User: The target is a DUF538 domain-containing protein from Lactuca.

Target sequence: MASINRSLLIALISIHLTTTAIATEIHDLLPEYGLPKGILPNAVDSYNISPTDGAFTVQLKRPCYVKFEDQTVYYSKNIKGKLSYGSVSDVSGIQAKELFLWLSVTGMDMDSGSDMLEFHVGALSKKLPADMFQDVPDCKSKAYAEDDESYSQSI

Starting minibinder: NNLEEKIRYIEELLAGGMRLLMEEMEAALAREEDEEERERIRERYARLMRALIRFAARLYEEVYEEAQQ

Computed backbone of the complex, before any changes:
């Protein structure tokens, strides 16, 4: 029986690690935390989640504008927060448009009893049906979000 | 308390929004010499200021209704 040299063994181990080290896409991870996958757009470049406290960073390929029905949401290229089951806290990098103002989203909480996702916007909150975030939305440019609904038109 | 914090947030939104609208209107008027167009600019921003006041009023109503629940 021929002995396996060190270089061949290292190569075999490397092949096994590469074939078994499948990175989980963040949109597939979100449902495991009880959150809808559509809270983030499809332009994710990379992410990191601390296994000890849930602190996360998400890097997008570019800044994104998304419309969820009448709700326009902005995602900066760098998004941070703290992930736990059914909840995201200490969020930075996400803003929701109200009238002509961009308000910082500070957290999200899933209410499984009512299937509502509660968004925290500063000291205020707003609940939206979770099925609104069922699908991963396309990353759109600022022109898409620009004044289709001019705040002068809301008068 | 939670109610006071919400009210303060709404008041800060209103004040900040009004400041933003006044600054934008002043900039737009600074670039415009035609009096008819200047009047259209003033009228547009007056509508936006009224819309901001109505938005704040709706937020006050929601916050006070929550406090009564």
């Amino acid at each position: 029986m021929a002995s396996i040299n060190r270089s061949l063994l290292i190569a075999l181990i490397s092949i096994h690690l590469t074939t078994t080290a499948i990175a989980t896409e963040i949109h597939d991870l979100l449902p495991e935390y009880g959150l809808p996958k559509g809270i983030l757009p499809n332009a994710v470049d990379s992410y990191n989640i601390s296994p000890t406290d849930g602190a996360f960073t998400v890097q997008l390929k570019r800044p994104c504008y998304v419309k969820f029905e009448d709700q326009t949401v902005y995602y900066s290229k760098n998004i941070k927060g703290k992930l736990s089951y059914g909840s995201v806290s200490d969020v930075s990098g996400i803003q929701a448009k109200e009238l002509f103002l961009w308000l910082s989203v500070t957290g999200m909480d899933m209410d499984s009893g009512s299937d509502m996702l509660e968004f925290h916007v500063g000291a205020l909150s707003k609940k939206l049906p979770a099925d609104m975030f069922q699908d991963v939305p396309d990353c759109k440019s600022k022109a898409y979000a620009e004044d289709d609904e001019s705040y002068s038109q809301s008068i | 308390n939670n109610l006071e914090e919400k009210i303060r947030y709404i008041e800060e939104l209103l004040a900040g929004g009004m400041r933003l609208l006044m600054e934008e209107m002043e900039a737009a008027l600074a670039r415009e010499e035609d009096e008819e167009e200047r009047e259209r600019i003033r009228e547009r921003y007056a509508r936006l200021m009224r819309a901001l006041i109505r938005f704040a009023a709706r937020l006050y109503e929601e916050v006070y209704e929550e406090a009564q629940q």

Reply: All structures and binding outcomes here are computed predictions, not measurements.

User: The binder's Phe55, in its second helix, rests against the target's Glu98. How does Phe55Ala affect recognition?

Reply: Predicted recognition suffers greatly, and the binder can no longer be placed reliably. Removing the ring probably takes away an important packing surface, so Phe55 stays.

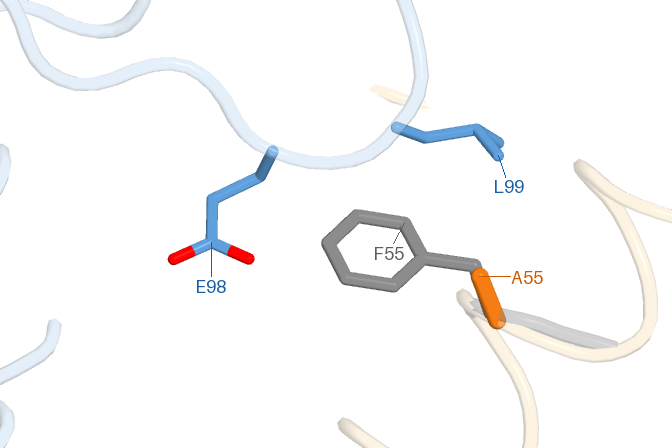
Phe55Ala, overlaid on the earlier pose near Glu98 and Leu99, with the old side chain gray, the new one orange and target residues blue. Dashes in these pictures mark polar contacts in a single prediction; the description keeps to bonds found in a majority of the models.

User: Tell me whether Glu24Arg/Asp34Ser/Ala56Ile/Arg58Ser leaves binding better or worse. None of the old residues touches the target consistently.

Reply: Better, by prediction, and all four replacements are carried forward. Arg24, in the first helix, grazes the target's Phe100, while the others still make no lasting contact. That hardly explains the gain, and no single replacement can take the credit.

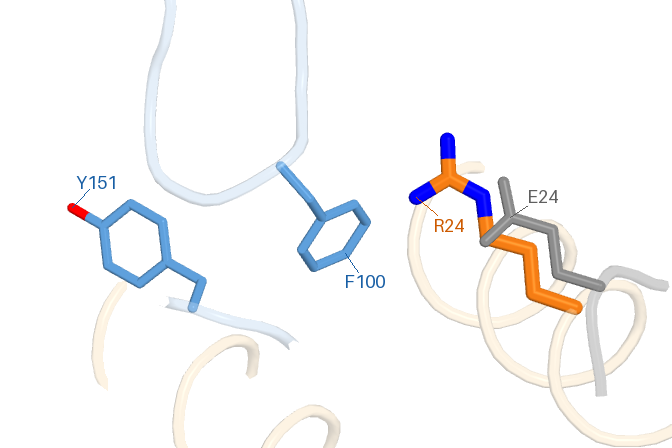
Glu24Arg, with the target's Phe100 and Tyr151.

User: Leu52, in the binder's second helix, lies against the target's Phe100. Is Leu52Phe an improvement or a regression?

Reply: A predicted improvement, and it is kept. Phe52 meets the target's Leu99, Phe100 and Leu101, though the binder's Leu48 loses the target's Tyr151. The broader ring probably covers this hydrophobic patch more fully.

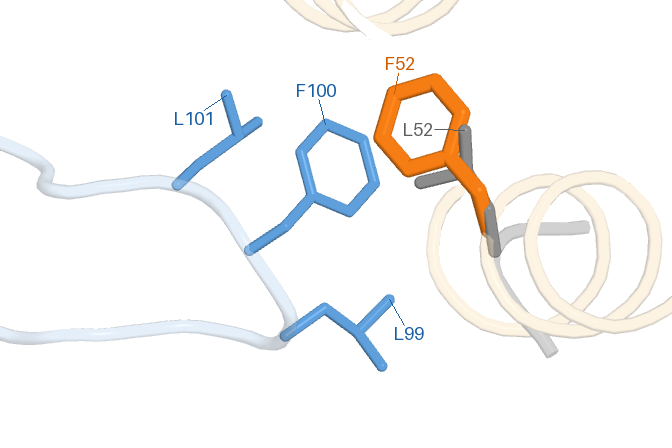
Leu52Phe, with the target's Leu99, Phe100 and Leu101.

User: The binder's Phe55 now contacts the target's Glu98 and Leu99. In what direction, if any, would Phe55Thr move binding?

Reply: Sharply downward in the prediction, so Phe55 remains. Threonine keeps the target's Leu99 but loses Glu98. Like alanine, it seems too small to replace the ring.

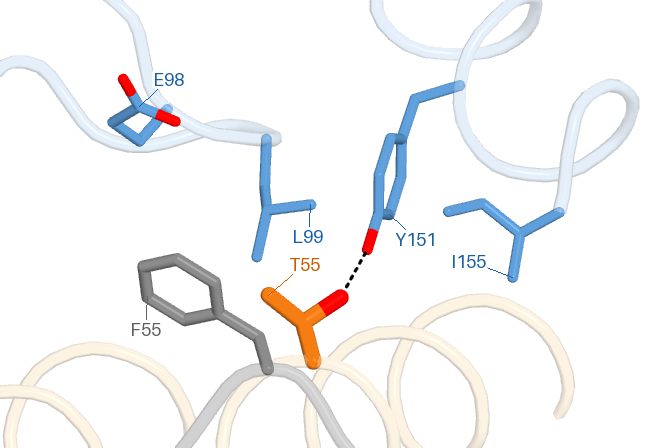
Phe55Thr, with the target's Glu98, Leu99, Tyr151 and Ile155.

User: Leu20, in the binder's first helix, sits against the target's Phe100. Is binding worse or better with Leu20Ile?

Reply: Neither; predicted binding is about the same, and Leu20 stays. Isoleucine also meets Phe100, suggesting that either hydrophobic shape can serve here.

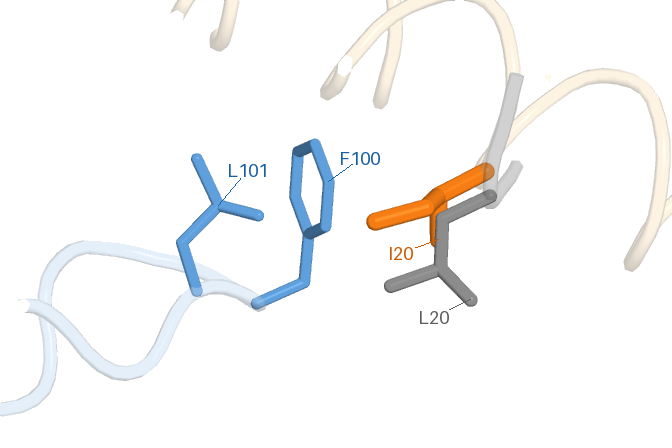
Leu20Ile, with the target's Phe100 and Leu101.

User: Arg44, in the binder's second helix, just brushes the target's Ser152. Could you help me understand the effect of Arg44Asn?

Reply: Predicted recognition looks essentially the same, so Arg44 is retained. The shorter asparagine makes no persistent contact, which suggests that the light touch contributes little.

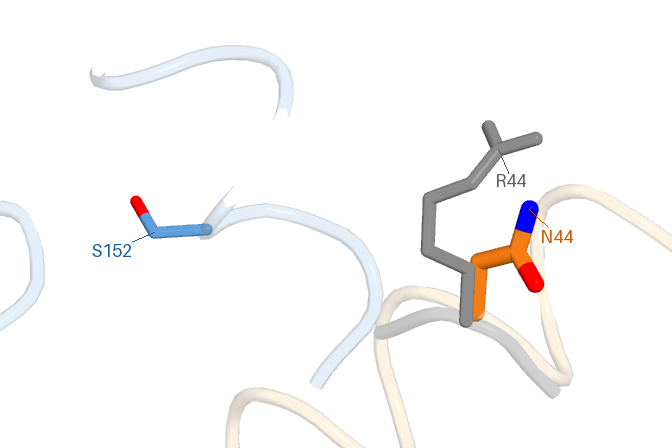
Arg44Asn, with the target's Ser152.

User: In the binder's first helix, Leu20 and Leu21 press on the target's Phe100, Arg24 grazes it, and Gly17 skims both it and Leu101. Does Gly17Ala/Leu20His/Leu21Phe/Arg24Pro bind better or worse than the best design so far?

Reply: Far worse in the prediction, with no dependable placement, and the set is dropped. Proline may disrupt the helix, histidine adds polarity to a hydrophobic contact, and alanine or phenylalanine may crowd it. Their effects cannot be separated.

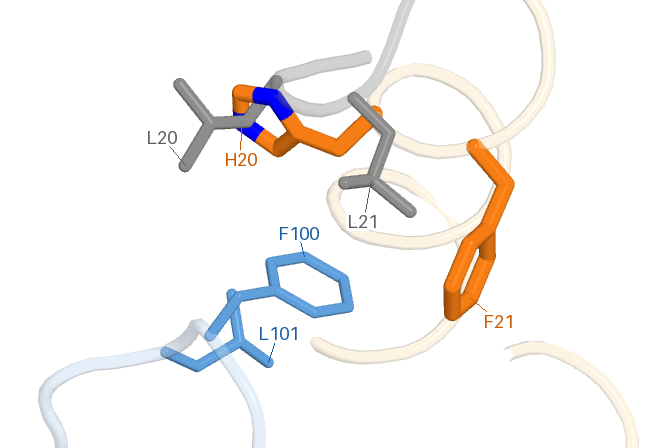
Leu20His and Leu21Phe, with the target's Phe100 and Leu101.

User: Back at the binder's Phe55, against the target's Glu98 and Leu99, is Phe55Trp an improvement or a regression?

Reply: A predicted improvement, giving the best design so far. Trp55 keeps those partners and reaches the target's Leu103. Elsewhere, the binder's Arg24 settles against the target's Asp148 in a salt bridge, and the binder's Leu48 regains the target's Tyr151. Taken with alanine and threonine, this suggests a site that rewards a broad aromatic surface.

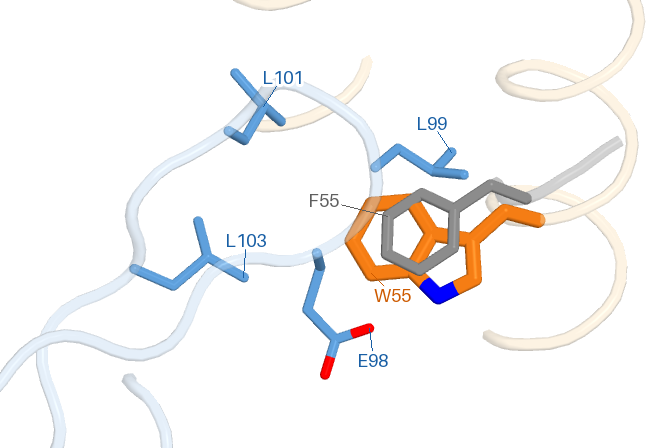
Phe55Trp, with the target's Glu98, Leu99, Leu101 and Leu103.

User: Leu59, further along the binder's second helix, touches the target's Leu124. Which way, if any, would Leu59Val move binding?

Reply: Downward, as modelled, so Leu59 stays. Valine still touches Leu124, but the binder's Glu5 loses the target's Ala123, and the binder's Arg24 loses its packing and salt bridge with the target's Asp148. The shorter side chain may change how the binder sits.

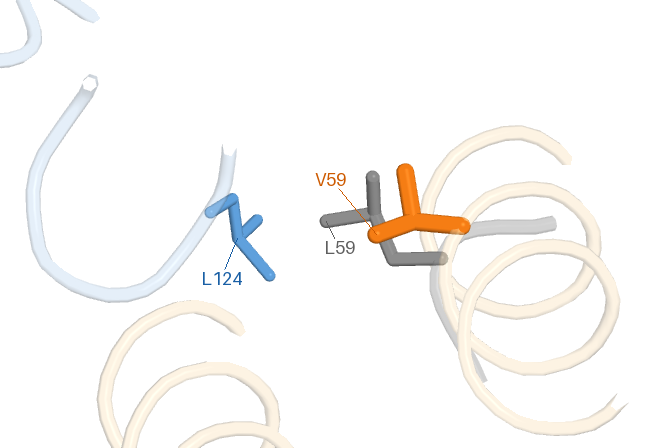
Leu59Val, with the target's Leu124.

User: With Trp55 in place, the binder's Leu20 still rests on the target's Phe100. Is binding worse or better with Leu20Ile now?

Reply: Neither; the prediction is roughly unchanged, and Leu20 remains. Isoleucine keeps the Phe100 contact. The binder's Arg24 parts from the target's Asp148 at no evident cost, so that salt bridge appears dispensable.

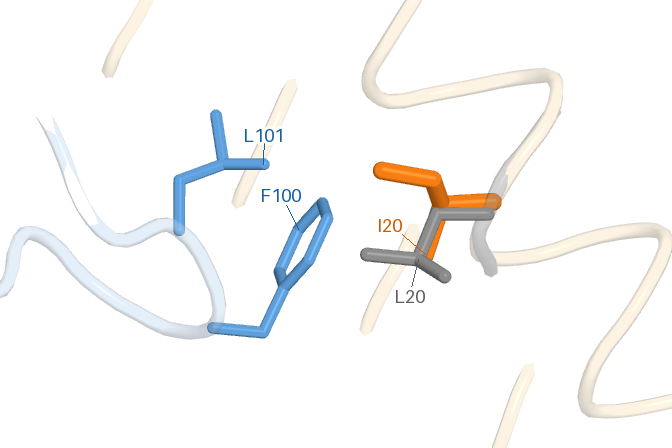
Leu20Ile, with the target's Phe100 and Leu101.

User: Leu13, in the binder's first helix, lightly touches the target's Leu101 and Leu103. What does Leu13Pro do to recognition?

Reply: Predicted recognition suffers badly, with no trustworthy arrangement of the complex, so Leu13 stays. Proline lacks the backbone hydrogen a helix needs and also removes leucine's hydrophobic reach; either could matter.

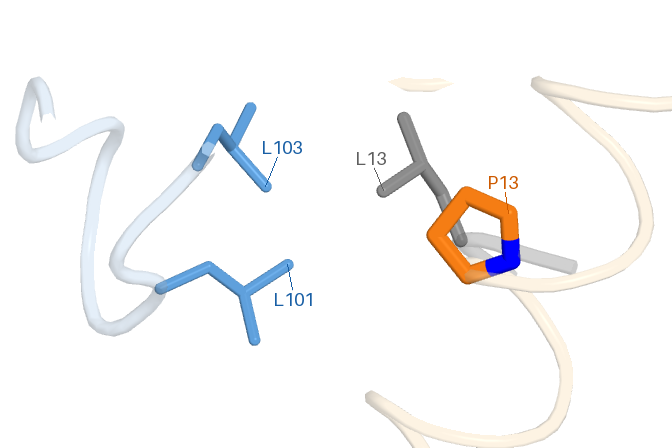
Leu13Pro, overlaid on the earlier pose near the target's Leu101 and Leu103.

User: The binder's Arg44 now lies along the target's Glu149 and Ser152. Tell me whether Arg44Phe leaves binding better or worse.

Reply: Neither; predicted binding looks about equal, and Arg44 is kept. The ring meets the target's Ser150 and Tyr151 instead. The binder's Leu48 trades the target's Ser152 for Phe100, and the binder's Arg24 loses its pairing with the target's Asp148. With asparagine also tolerated, position 44 seems undemanding.

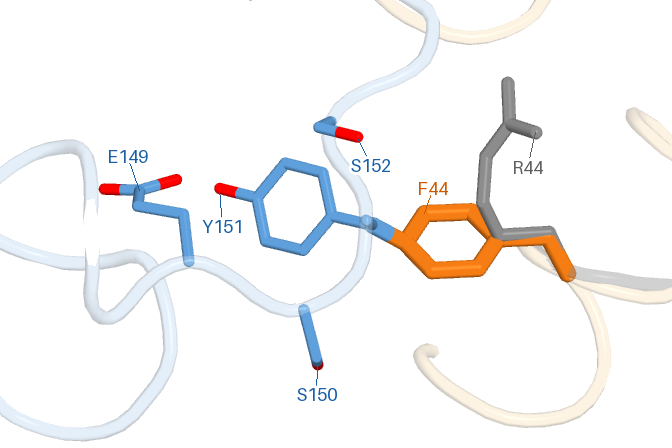
Arg44Phe, with the target's Glu149, Ser150, Tyr151 and Ser152.

User: Returning to the binder's Leu13 and its faint contact with the target's Leu101 and Leu103, is Leu13Ala an improvement or a regression?

Reply: A large predicted regression, and it is discarded. Ala13 has no stable contact with the target. Since alanine suits helices, the leucine side chain itself probably matters, perhaps by filling space at the interface or supporting the binder's fold.

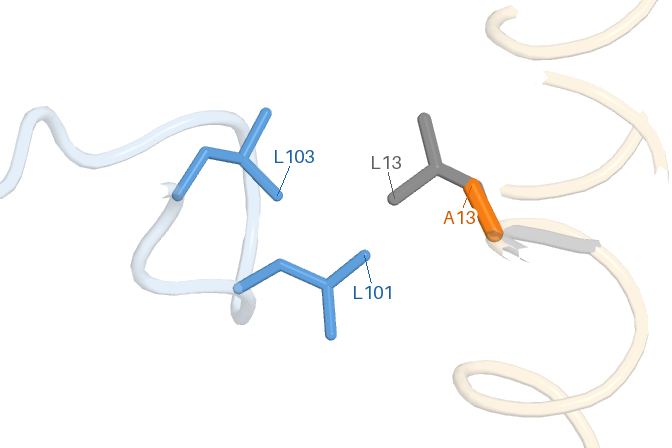
Leu13Ala, with the target's Leu101 and Leu103.

User: In what direction would Leu59Tyr move binding, given that the binder's Leu59 rests on the target's Leu124?

Reply: Steeply downward, by prediction, so leucine is retained. Tyr59 still meets Leu124, and the binder's Leu13 sits more firmly on the target's Leu101. However, the binder's Glu5, Lys6 and Arg24 lose their packing against the target's Ala123, Leu124 and Asp148, respectively. The bulky ring may nudge the first helix out of position.

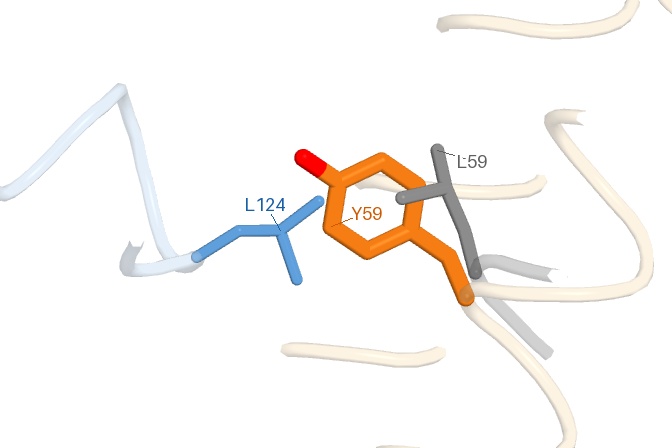
Leu59Tyr, with the target's Leu124.

User: Leu48, in the binder's second helix, contacts the target's Tyr151 and Ser152. Is binding worse or better with Leu48Ile?

Reply: Better, as computed, and this becomes the best design so far. Ile48 keeps those partners and adds the target's Phe100 and Asp148. The binder's Leu13 settles on the target's Leu103, and the binder's Tyr45 comes against the target's Asp148, while the binder's Arg24 stops packing there. Branching closer to the backbone probably fits better between the target's Phe100 loop and its helical stretch around Tyr151.

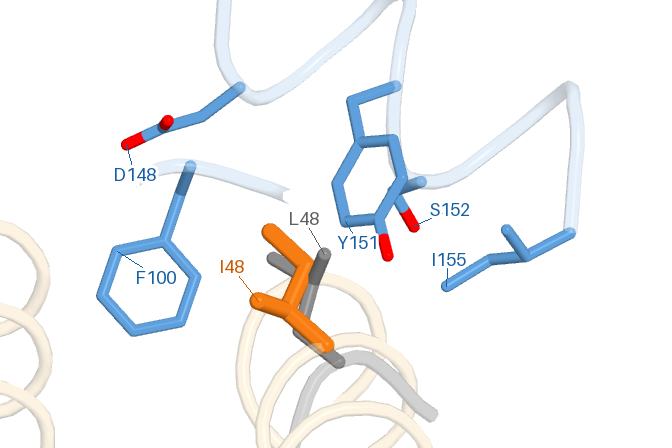
Leu48Ile, with the target's Phe100, Asp148, Tyr151, Ser152 and Ile155.

User: The binder's Leu21, Ile48 and Phe52 all touch the target's Phe100. Ile48 also meets the target's Asp148, Tyr151 and Ser152, while the binder's Arg44 lies along the target's Asp148, Glu149 and Ser152, with a backbone hydrogen bond to the last. How does Leu21Tyr/Arg44Met/Ile48Thr/Phe52Ala affect recognition?

Reply: Predicted recognition suffers severely, no convincing complex emerges, and none of these is kept. Changing so much of the hydrophobic surface around Phe100 is a plausible cause, but no one replacement can be blamed.

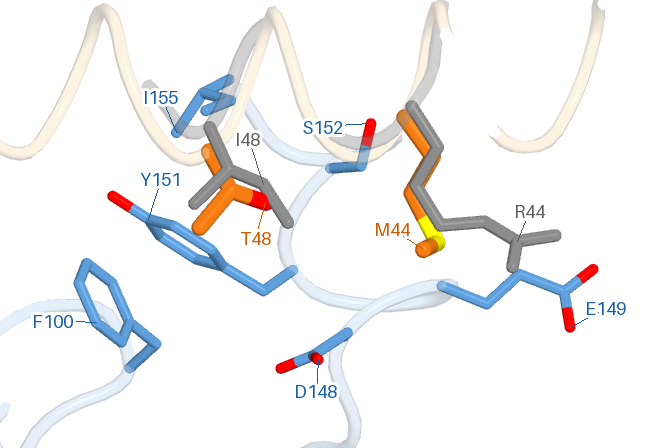
Ile48Thr and Arg44Met, overlaid on the earlier pose near the target's Phe100, Asp148, Glu149, Tyr151, Ser152 and Ile155.

User: The binder's Gly17 only skims the target's Phe100 and Leu101. Does Gly17Phe leave binding better or worse?

Reply: Much worse in the prediction, and the binder's position becomes uncertain, so Gly17 stays. Glycine probably lets the helix approach this target loop closely, leaving no room for a ring.

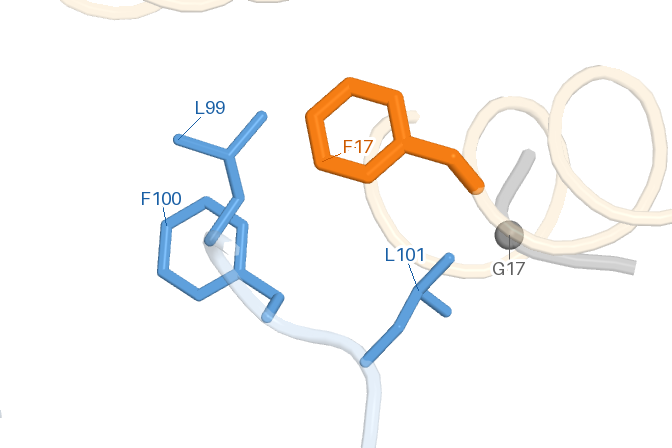
Gly17Phe, with the target's Leu99, Phe100 and Leu101.

User: The binder's Leu59 still touches the target's Leu124. Is Leu59Met an improvement or a regression?

Reply: A large predicted regression, so it is set aside. Methionine keeps Leu124 and the binder's Phe52 gains the target's Leu99, but the binder's Leu13 loses the target's Leu103. These shifts hardly explain so large a drop. Since valine and tyrosine also fare poorly, leucine's particular shape appears to matter.

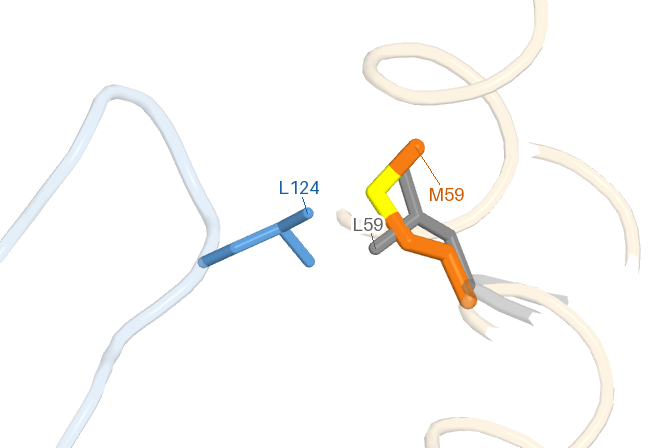
Leu59Met, with the target's Leu124.

User: Which design is best overall, and what does this target want from a binder?

Reply: The best design carries Glu24Arg/Asp34Ser/Leu48Ile/Leu52Phe/Phe55Trp/Ala56Ile/Arg58Ser. It is predicted to bind far better than the starting design, with a confidently modelled interface.

Final sequence: NNLEEKIRYIEELLAGGMRLLMERMEAALAREESEEERERIRERYARIMRAFIRWIASLYEEVYEEAQQ

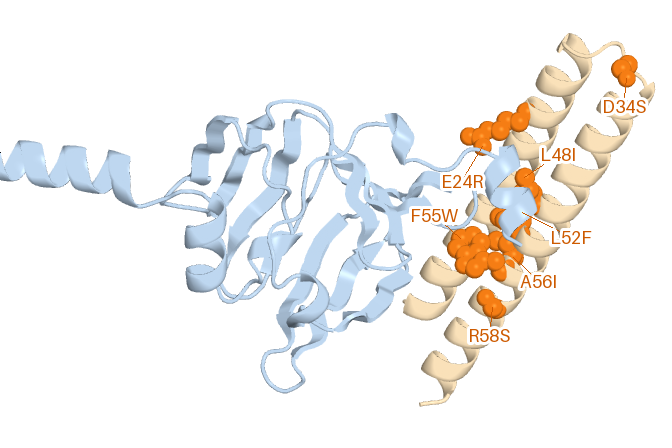
The whole final complex, with the target pale blue, the binder pale orange and side chains that differ from the start as orange spheres.

The predictions favor a hydrophobic face around the target's Phe100, built from the binder's Leu21, leucine or isoleucine at 20, isoleucine at 48 and phenylalanine at 52. They favor a large aromatic at binder position 55, with tryptophan spanning the target's Glu98, Leu99 and Leu103. Leucine is preferred at binder positions 13 and 59, facing the target's Leu103 and Leu124, respectively. The binder's Lys6, Tyr9 and Ile10 cover the target's Gly122 to Leu124, though they remain untested.

At the polar edge, the binder's Arg24 forms a salt bridge and its Tyr45 a hydrogen bond with the target's Asp148, while its Arg44 and Arg47 hydrogen-bond to the target's Ser152. This edge looks more forgiving, since the salt bridge can lapse and position 44 accepts varied side chains in earlier designs.

The predictions argue against small side chains at binder position 55, alanine or proline at 13, a bulky ring in place of Gly17, and valine, tyrosine or methionine at 59.